# Designing a minibinder for a Prosthecochloris MEMO1 family protein

The starting design is a 64-residue minibinder with three helices, modelled against a MEMO1 family protein from Prosthecochloris.

Target sequence: MNENVRYPAVAESFYPSDREELDTFLESILSESTATNNSEKASIRALLVPHAGYAFSGRASAEAYSRLAGNQYRTVFILGNAHAYRFNGIALDTHHIWQSPLGRIPINMDAAEQFRTAAPRLIDYLDIAHHSDHVLEVQLPFLQKTLKTGFSILPILFGENAKDISLKTARILSDILQPDDLLIASSDLSHYPSYDDANAIDRKTLDAIVNIDMKGLERHVRNTMKQNVAHEDALFCGPDGLKTLLRIATQRGWTAEELAYCNSGDAEWRDRDAVVGYGSVAFYEPQ

Starting binder: MMSPEEERRAAEVVEIAERWLEGFREQLGEREAQDRALTIVFFKYPEEMAAAFAEYLKEQARRR

Computed backbone of the complex, before any changes:
């Protein structure tokens, strides 16, 4: 109906479409988290969070988002790799508003245009890339449930890129990010190794992330790929967003804390022969 | 550990969930399609129904 609104693409299949049910579920898992809000946690500048269906990864996300409860941010930059539509480059959306069952969130169109014009051959508007994609959308209900109202978002969806573009992207975003902005990297971890293999691989992945050790992470990816021909090529499904976050964190001297880890095989009703890993990490600006 | 009544209800849920699964299979890989159908069952029905549907899916895989 409203041409400037992007309506939910994956309500029902990733999270409840009914407002009351969604709100109740989020209250439940956020209240169960171990996080406490204090002044040190008010300095959170970024999160790594998963993007599976809430039945699978919602609790891991809740451990991270509960740390943001009541915080006020100007713009939340949400980074992830496309899962629904194949394209090259980085896709922005032309809609001025994204909607979830919990309400509407404005897009920071000024930040979008700044980002696009900094590298117009790499970054452009491509609504079809966002149309059916879940990667960024699934973060919205958590943000709406935890943050003070009044924030905007900038959804940034990475396509397929032959070269590692994370350093270039980090430099551009560093010029745009303000002190009261939040950065979200959306990514699951291991895809379909056994339960024990996923836990071992993901442990090393999260250790490298928490240490903000880009070289260690790259080495871990290479070593795992050499050992594991039957596994697909992904220790994490949001590599460009994650690497961009880590490069910004390095430049700014942020520190990190692992908040949660589980895999799909931890649920009683899922098998353990092929699992997906879910981790969450917070990044802090030093005081 | 389900009662006969719970087994009947589970069969009804499985039939409904299979239709969702078929729809998702038209656009997604098998594992993703199953995960979406399971997520809907998880939110719409008691917890034991997600377990019942997951067990049904395991049984179907063994027959193939």
């Amino acid at each position: 109906m409203n041409e400037n609104v992007r309506y939910p693409a994956v309500a029902e299949s990733f999270y409840p479409s009914d407002r009351e049910e969604l709100d109740t579920f989020l209250e439940s898992i956020l209240s169960e988290s171990t996080a406490t809000n204090n002044s040190e946690k008010a300095s959170i500048r970024a999160l790594l969070v998963p993007h599976a269906g809430y039945a699978f990864s919602g609790r891991a996300s809740a451990e991270a988002y509960s740390r943001l409860a009541g915080n006020q941010y100007r713009t939340v930059f949400i980074l992830g790799n496309a899962h629904a539509y194949r394209f090259n480059g980085i896709a922005l959306d032309t809609h001025h508003i994204w909607q979830s069952p919990l309400g509407r969130i404005p897009i920071n169109m000024d930040a979008a245009e700044q980002f696009r014009t900094a590298a117009p051959r790499l970054i452009d508007y491509l609504d079809i890339a966002h149309h059916s994609d879940h990667v960024l959308e699934v973060q919205l209900p958590f943000l709406q449930k935890t943050l003070k109202t009044g924030f905007s978002i900038l959804p940034i969806l990475f396509g397929e890129n032959a070269k590692d573009i994370s350093l270039k992207t980090a430099r551009i975003l560093s010029d745009i990010l303000q002190p009261d902005d939040l950065l979200i990297a959306s990514s699951d971890l291991s895809h379909y190794p056994s339960y024990d293999d996923a836990n071992a691989i993901d442990r090393k992945t999260l250790d490298a992330i928490v240490n903000i050790d880009m070289k260690g992470l790259e080495r871990h990816v290479r070593n795992t790929m050499k050992q594991n021909v039957a596994h697909e090529d992904a220790l994490f499904c949001g590599p460009d967003g994650l690497k961009t976050l880590l490069r910004i964190a390095t430049q700014r001297g942020w520190t990190a804390e692992e908040l949660a880890y589980c895999n799909s095989g931890d649920a009683e009703w899922r098998d353990r022969d092929a699992v997906v890993g879910y981790g969450s990490v917070a990044f802090y600006e030093p005081q | 550990m389900m009662s006969p009544e719970e087994e009947r209800r589970a069969a009804e849920v499985v039939e409904i969930a299979e239709r969702w699964l078929e729809g998702f299979r038209e656009q997604l890989g098998e594992r993703e399609a199953q995960d979406r159908a399971l997520t809907i069952v998880f939110f719409k029905y008691p917890e034991e129904m997600a377990a019942a549907f997951a067990e049904y899916l395991k049984e179907q895989a063994r027959r193939r």

Helix 2 supplies most of the interface. Binder R36, T39 and I40 lie along the target loop containing E12, S13 and F14, which F24 also reaches from helix 1. Binder L38, F42 and F43 meet an aromatic surface formed by target F25, Y54, F56 and W269. Binder D35 forms a salt bridge with target R270, and binder R31 rests against target Y192.

All structures and binding effects here come from computer prediction, with no laboratory measurement. Each candidate is compared with the parent, the leading design at that point. Substitutions always refer to the binder.

## L57->I

Q: What does L57->I do in helix 3?

A: It comes out far ahead in the prediction and is carried forward. Neither side chain keeps contact with the target. Elsewhere, binder R31 gains a salt bridge with target D271 and rests against A274. Altered packing within the binder may be responsible, though the contacts cannot establish this.

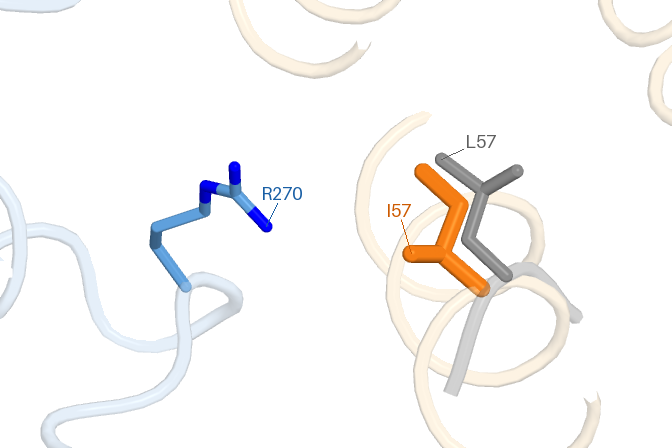
L57->I near target R270, with the old side chain gray, the new one orange and target residues blue. Each close-up shows one of several predicted models, with close polar atoms joined by dashes; the text counts only contacts that most of the models share.

## I40->H

Q: How does I40->H fare in helix 2?

A: It is predicted to be very harmful and is dropped. Isoleucine lies against target E12 and S13, whereas the histidine candidate cannot be placed reliably. A polar ring may fit poorly where a branched hydrocarbon sat.

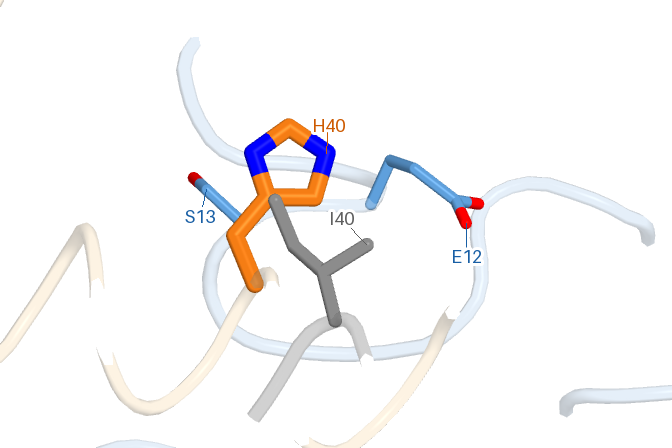
I40->H with target E12 and S13.

## P46->G

Q: What follows from P46->G, in the loop between helices 2 and 3?

A: The modelled interaction gets stronger, and G46 joins the parent. Neither residue holds a target contact, but neighboring binder E47 gains a hydrogen bond to target W269. Binder R31 trades its D271 salt bridge and A274 packing for contacts with target S264 and R270. Glycine's flexibility may let the turn settle differently.

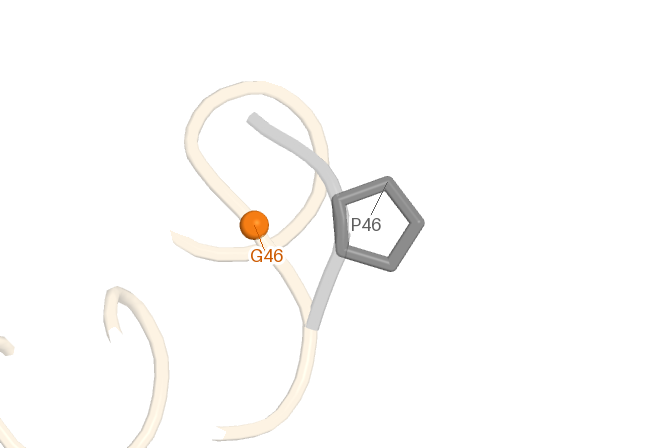
P46->G, with no target residue near enough to draw.

## F42->M

Q: What is the effect of F42->M in helix 2?

A: The candidate falls far behind in the prediction and is discarded. Methionine touches target A55 and W269 just as phenylalanine does, but binder R31 loses contacts with target S264, R270 and A274. A flexible chain probably fills this space less well than a flat ring.

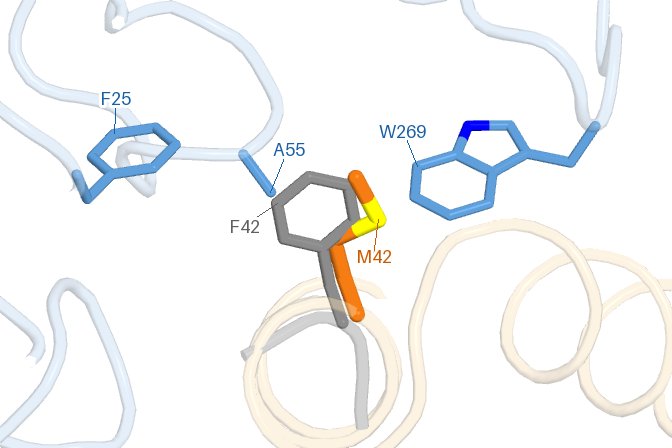
F42->M with target F25, A55 and W269.

## Y45->F

Q: Does Y45->F matter at the end of helix 2?

A: It is predicted to be neutral, so the parent keeps Y45. Neither ring engages the target consistently, which may explain why the hydroxyl is dispensable.

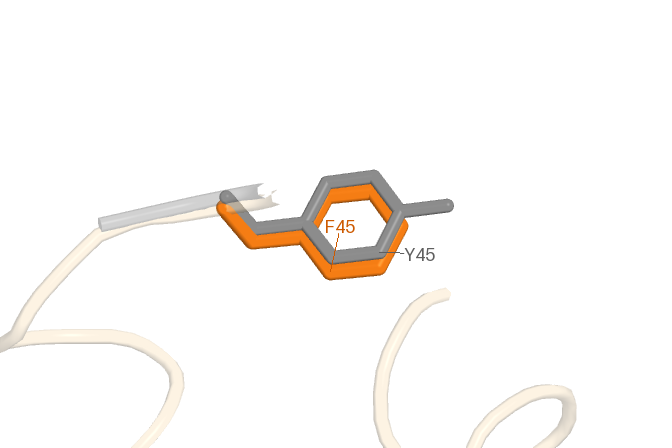
Y45->F, with no target residue within drawing range.

## K44->R

Q: What does K44->R change in helix 2?

A: It comes out about level in the prediction, and K44 stays. Both side chains are long and positively charged, and both form a salt bridge with target E12.

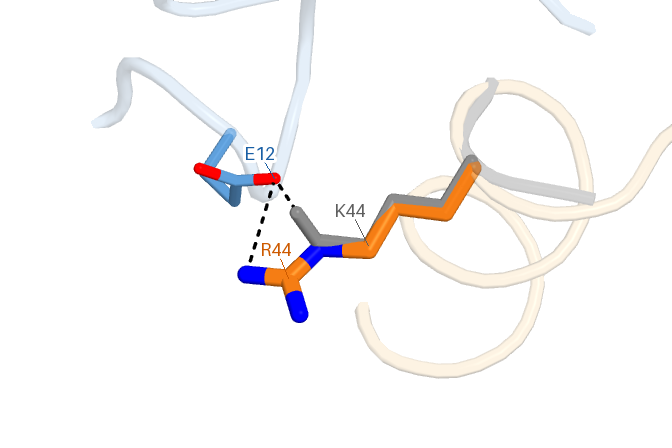
K44->R with target E12.

## K44->N

Q: And K44->N?

A: The modelled interaction gets much weaker, so lysine remains. Short, neutral asparagine only grazes target E12, and the salt bridge disappears. Binder R31 and Q34 also lose contacts with target R270. Together with the arginine result, this suggests that position 44 needs positive charge and reach.

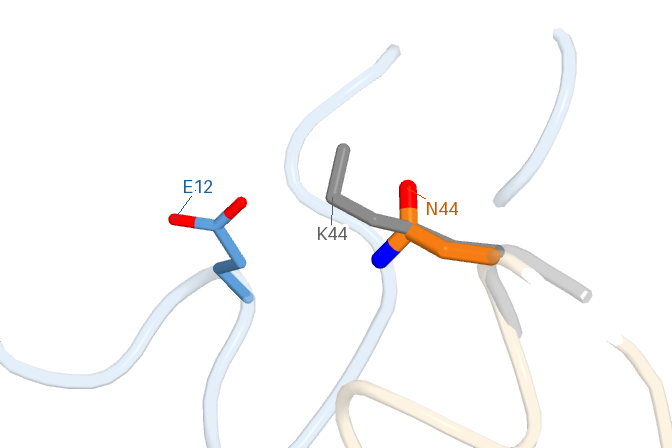
K44->N with target E12.

## F24->L

Q: How does F24->L perform in helix 1?

A: It is predicted to be strongly deleterious and is not kept. Phenylalanine reaches target S13, while leucine has no lasting target contact. Binder F42 gains contact with target F25, but binder R31 loses contacts with target S264, R270 and A274. The ring may help hold the interface in position.

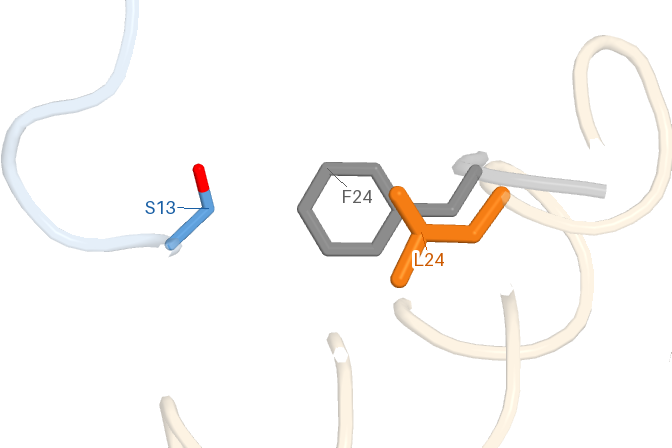
F24->L with target S13.

## F42->L

Q: What happens with F42->L in helix 2?

A: This candidate is far inferior by the score, and F42 stays. Where phenylalanine nestles against target A55 and W269, leucine yields no trustworthy arrangement of the complex. Since methionine also fares badly, hydrophobicity alone seems insufficient here.

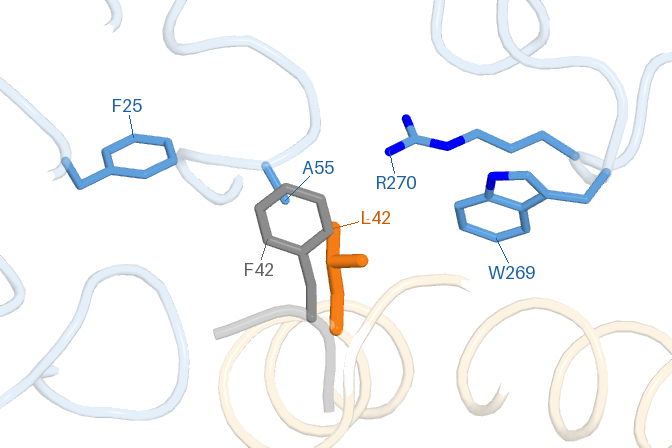
F42->L with target F25, A55, W269 and R270.

## D35->W

Q: What comes of D35->W in helix 2?

A: It is predicted to be harmful and is set aside. Tryptophan keeps contact with target F56 and spreads over S264, R270 and V276, but cannot form aspartate's salt bridge with R270. Binder R36 gains a hydrogen bond to target S13, while binder R31 loses contacts with target S264 and R270. Broader packing apparently does not replace the charge pair.

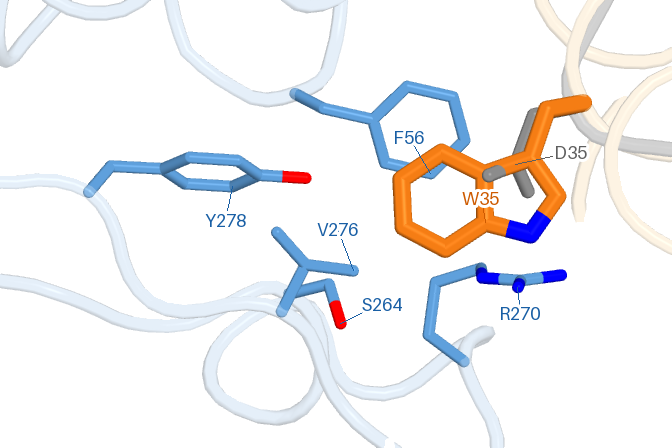
D35->W with target F56, S264, R270, V276 and Y278.

## Q34->E + T39->V + K58->R

Q: How does Q34->E + T39->V + K58->R fare, across helices 2 and 3?

A: The combination is predicted to be beneficial and becomes the parent. E34 turns glutamine's hydrogen bond with target R270 into a salt bridge. V39, with a methyl in place of threonine's hydroxyl, keeps target S13 and F14 and adds G53 and F56. R58 hydrogen-bonds to the backbone of target W269, where lysine had no stable partner in the parent.

Binder R31 also shifts back toward target D271 and A274, and binder F24 loosens from target S13. Each substitution is chemically plausible, but none can be credited separately.

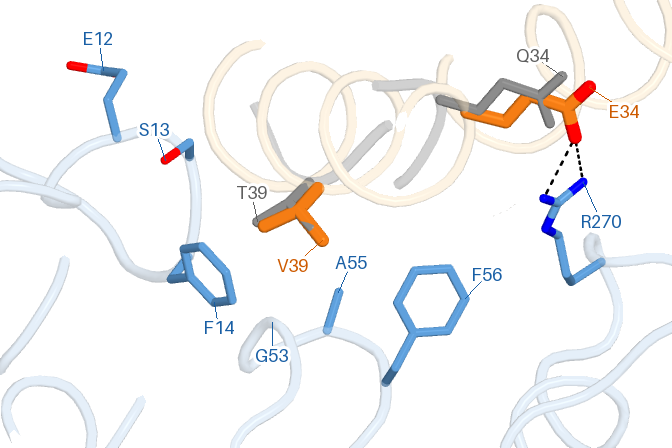
Q34->E + T39->V with target E12, S13, F14, G53, A55, F56 and R270.

## F24->L

Q: What does F24->L do in this parent?

A: It comes out behind in the prediction and is dropped. F24 now only brushes target S13, and leucine again holds no target contact. Binder D35 gains a hydrogen bond to target Y192, while binder R31 loses its bond to the target A274 backbone. So faint a direct contact hardly explains the result, and the ring may instead support the binder's fold.

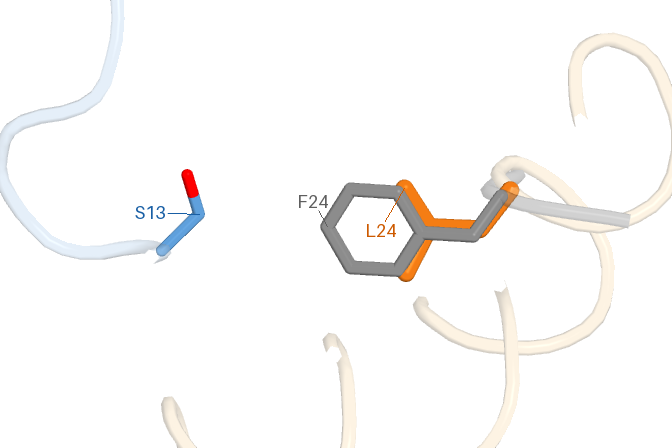
F24->L beside target S13.

## F43->L

Q: What is the outcome of F43->L in helix 2?

A: The modelled interaction weakens greatly, so F43 is retained. Phenylalanine spans target P16, F25, Y54 and A55, whereas leucine reaches only Y15 and P16. Binder R36 and V39 also slip from target S13. New contacts elsewhere, with target Y192 and A55, apparently cannot offset an underfilled aromatic pocket.

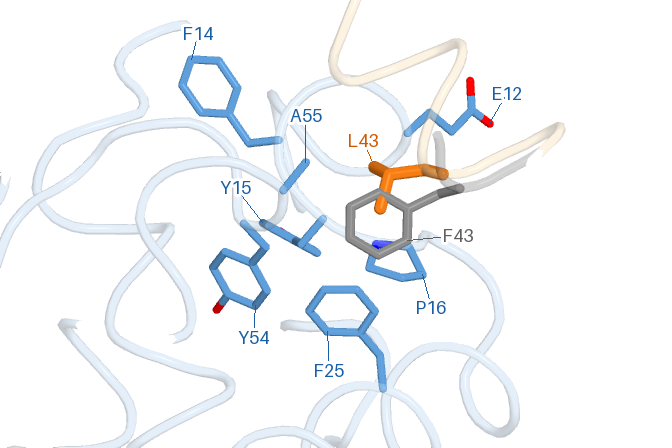
F43->L with target E12, F14, Y15, P16, F25, Y54 and A55.

## V39->N

Q: How does V39->N compare in helix 2?

A: It is inferior by the score, and valine stays. Asparagine hydrogen-bonds to the backbone of target S13, F14, Y54 and A55, but gives up valine's packing with S13 and F56. Binder E34 loses its salt bridge with target R270, and binder R31 its bond to target A274. The new hydrogen bonds may not repay the cost of removing an amide from water.

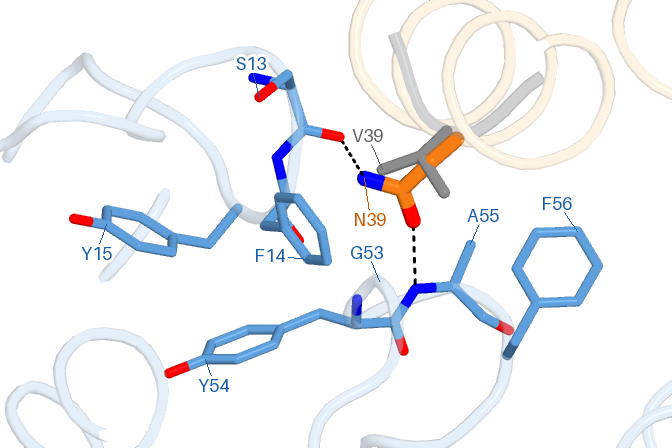
V39->N with target S13, F14, Y15, G53, Y54, A55 and F56.

## I40->E

Q: What results from I40->E in helix 2?

A: It is predicted to be severely deleterious and is discarded. Isoleucine's fit against target E12 and S13 gives way to a complex too uncertain to interpret. Repulsion from E12 could contribute, but histidine also fares badly, so loss of nonpolar packing is the likelier shared cause.

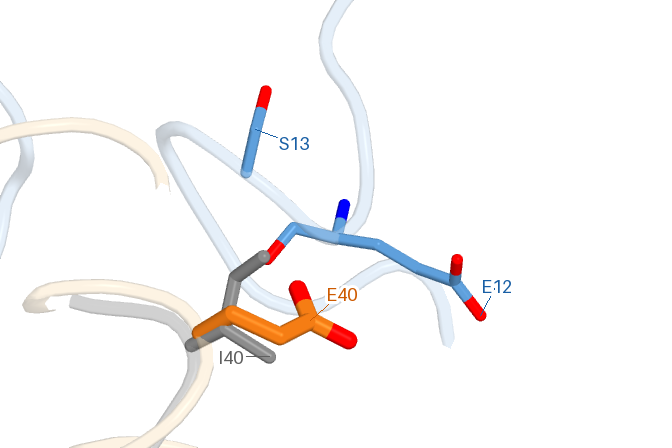
I40->E with target E12 and S13.

## The resulting design

The best design carries Q34->E + T39->V + P46->G + L57->I + K58->R. It comes out far ahead of the start in the prediction, and its interface is modelled with confidence.

Final binder: MMSPEEERRAAEVVEIAERWLEGFREQLGEREAEDRALVIVFFKYGEEMAAAFAEYIREQARRR

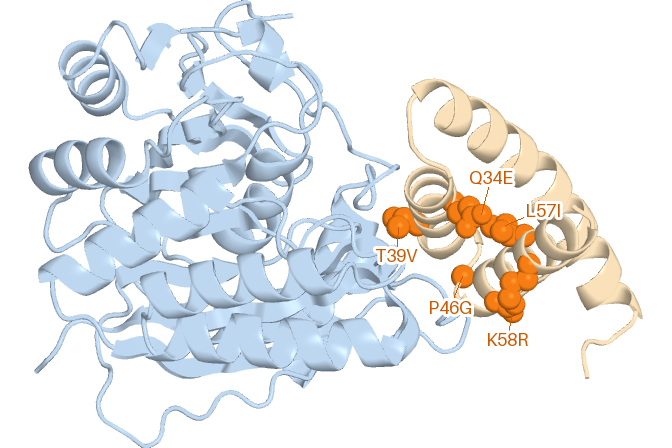
The whole final complex, with the target pale blue, the binder pale orange and side chains that differ from the start as orange spheres.

## What this target wants

The predictions favor a nonpolar face on helix 2. Binder F42 and F43 need their aromatic rings, against target W269 and the pocket around F25 and Y54 respectively. Position 40 suits isoleucine beside target E12 and S13, and position 39 prefers valine to asparagine. Binder L38, never varied, covers target F56 and W269.

Complementary charges flank this face: lysine or arginine at binder position 44 for target E12, and aspartate at 35 for target R270. Binder E34 also pairs with R270, and R58 bonds to the target W269 backbone, though their individual value is untested. With little or no direct contact, binder F24, G46 and I57 are favored too, perhaps for shaping the scaffold.

The predictions argue against aliphatic replacements for the phenylalanines, polar side chains such as asparagine at 39 or histidine and glutamate at 40, and giving up the salt bridges at 35 and 44.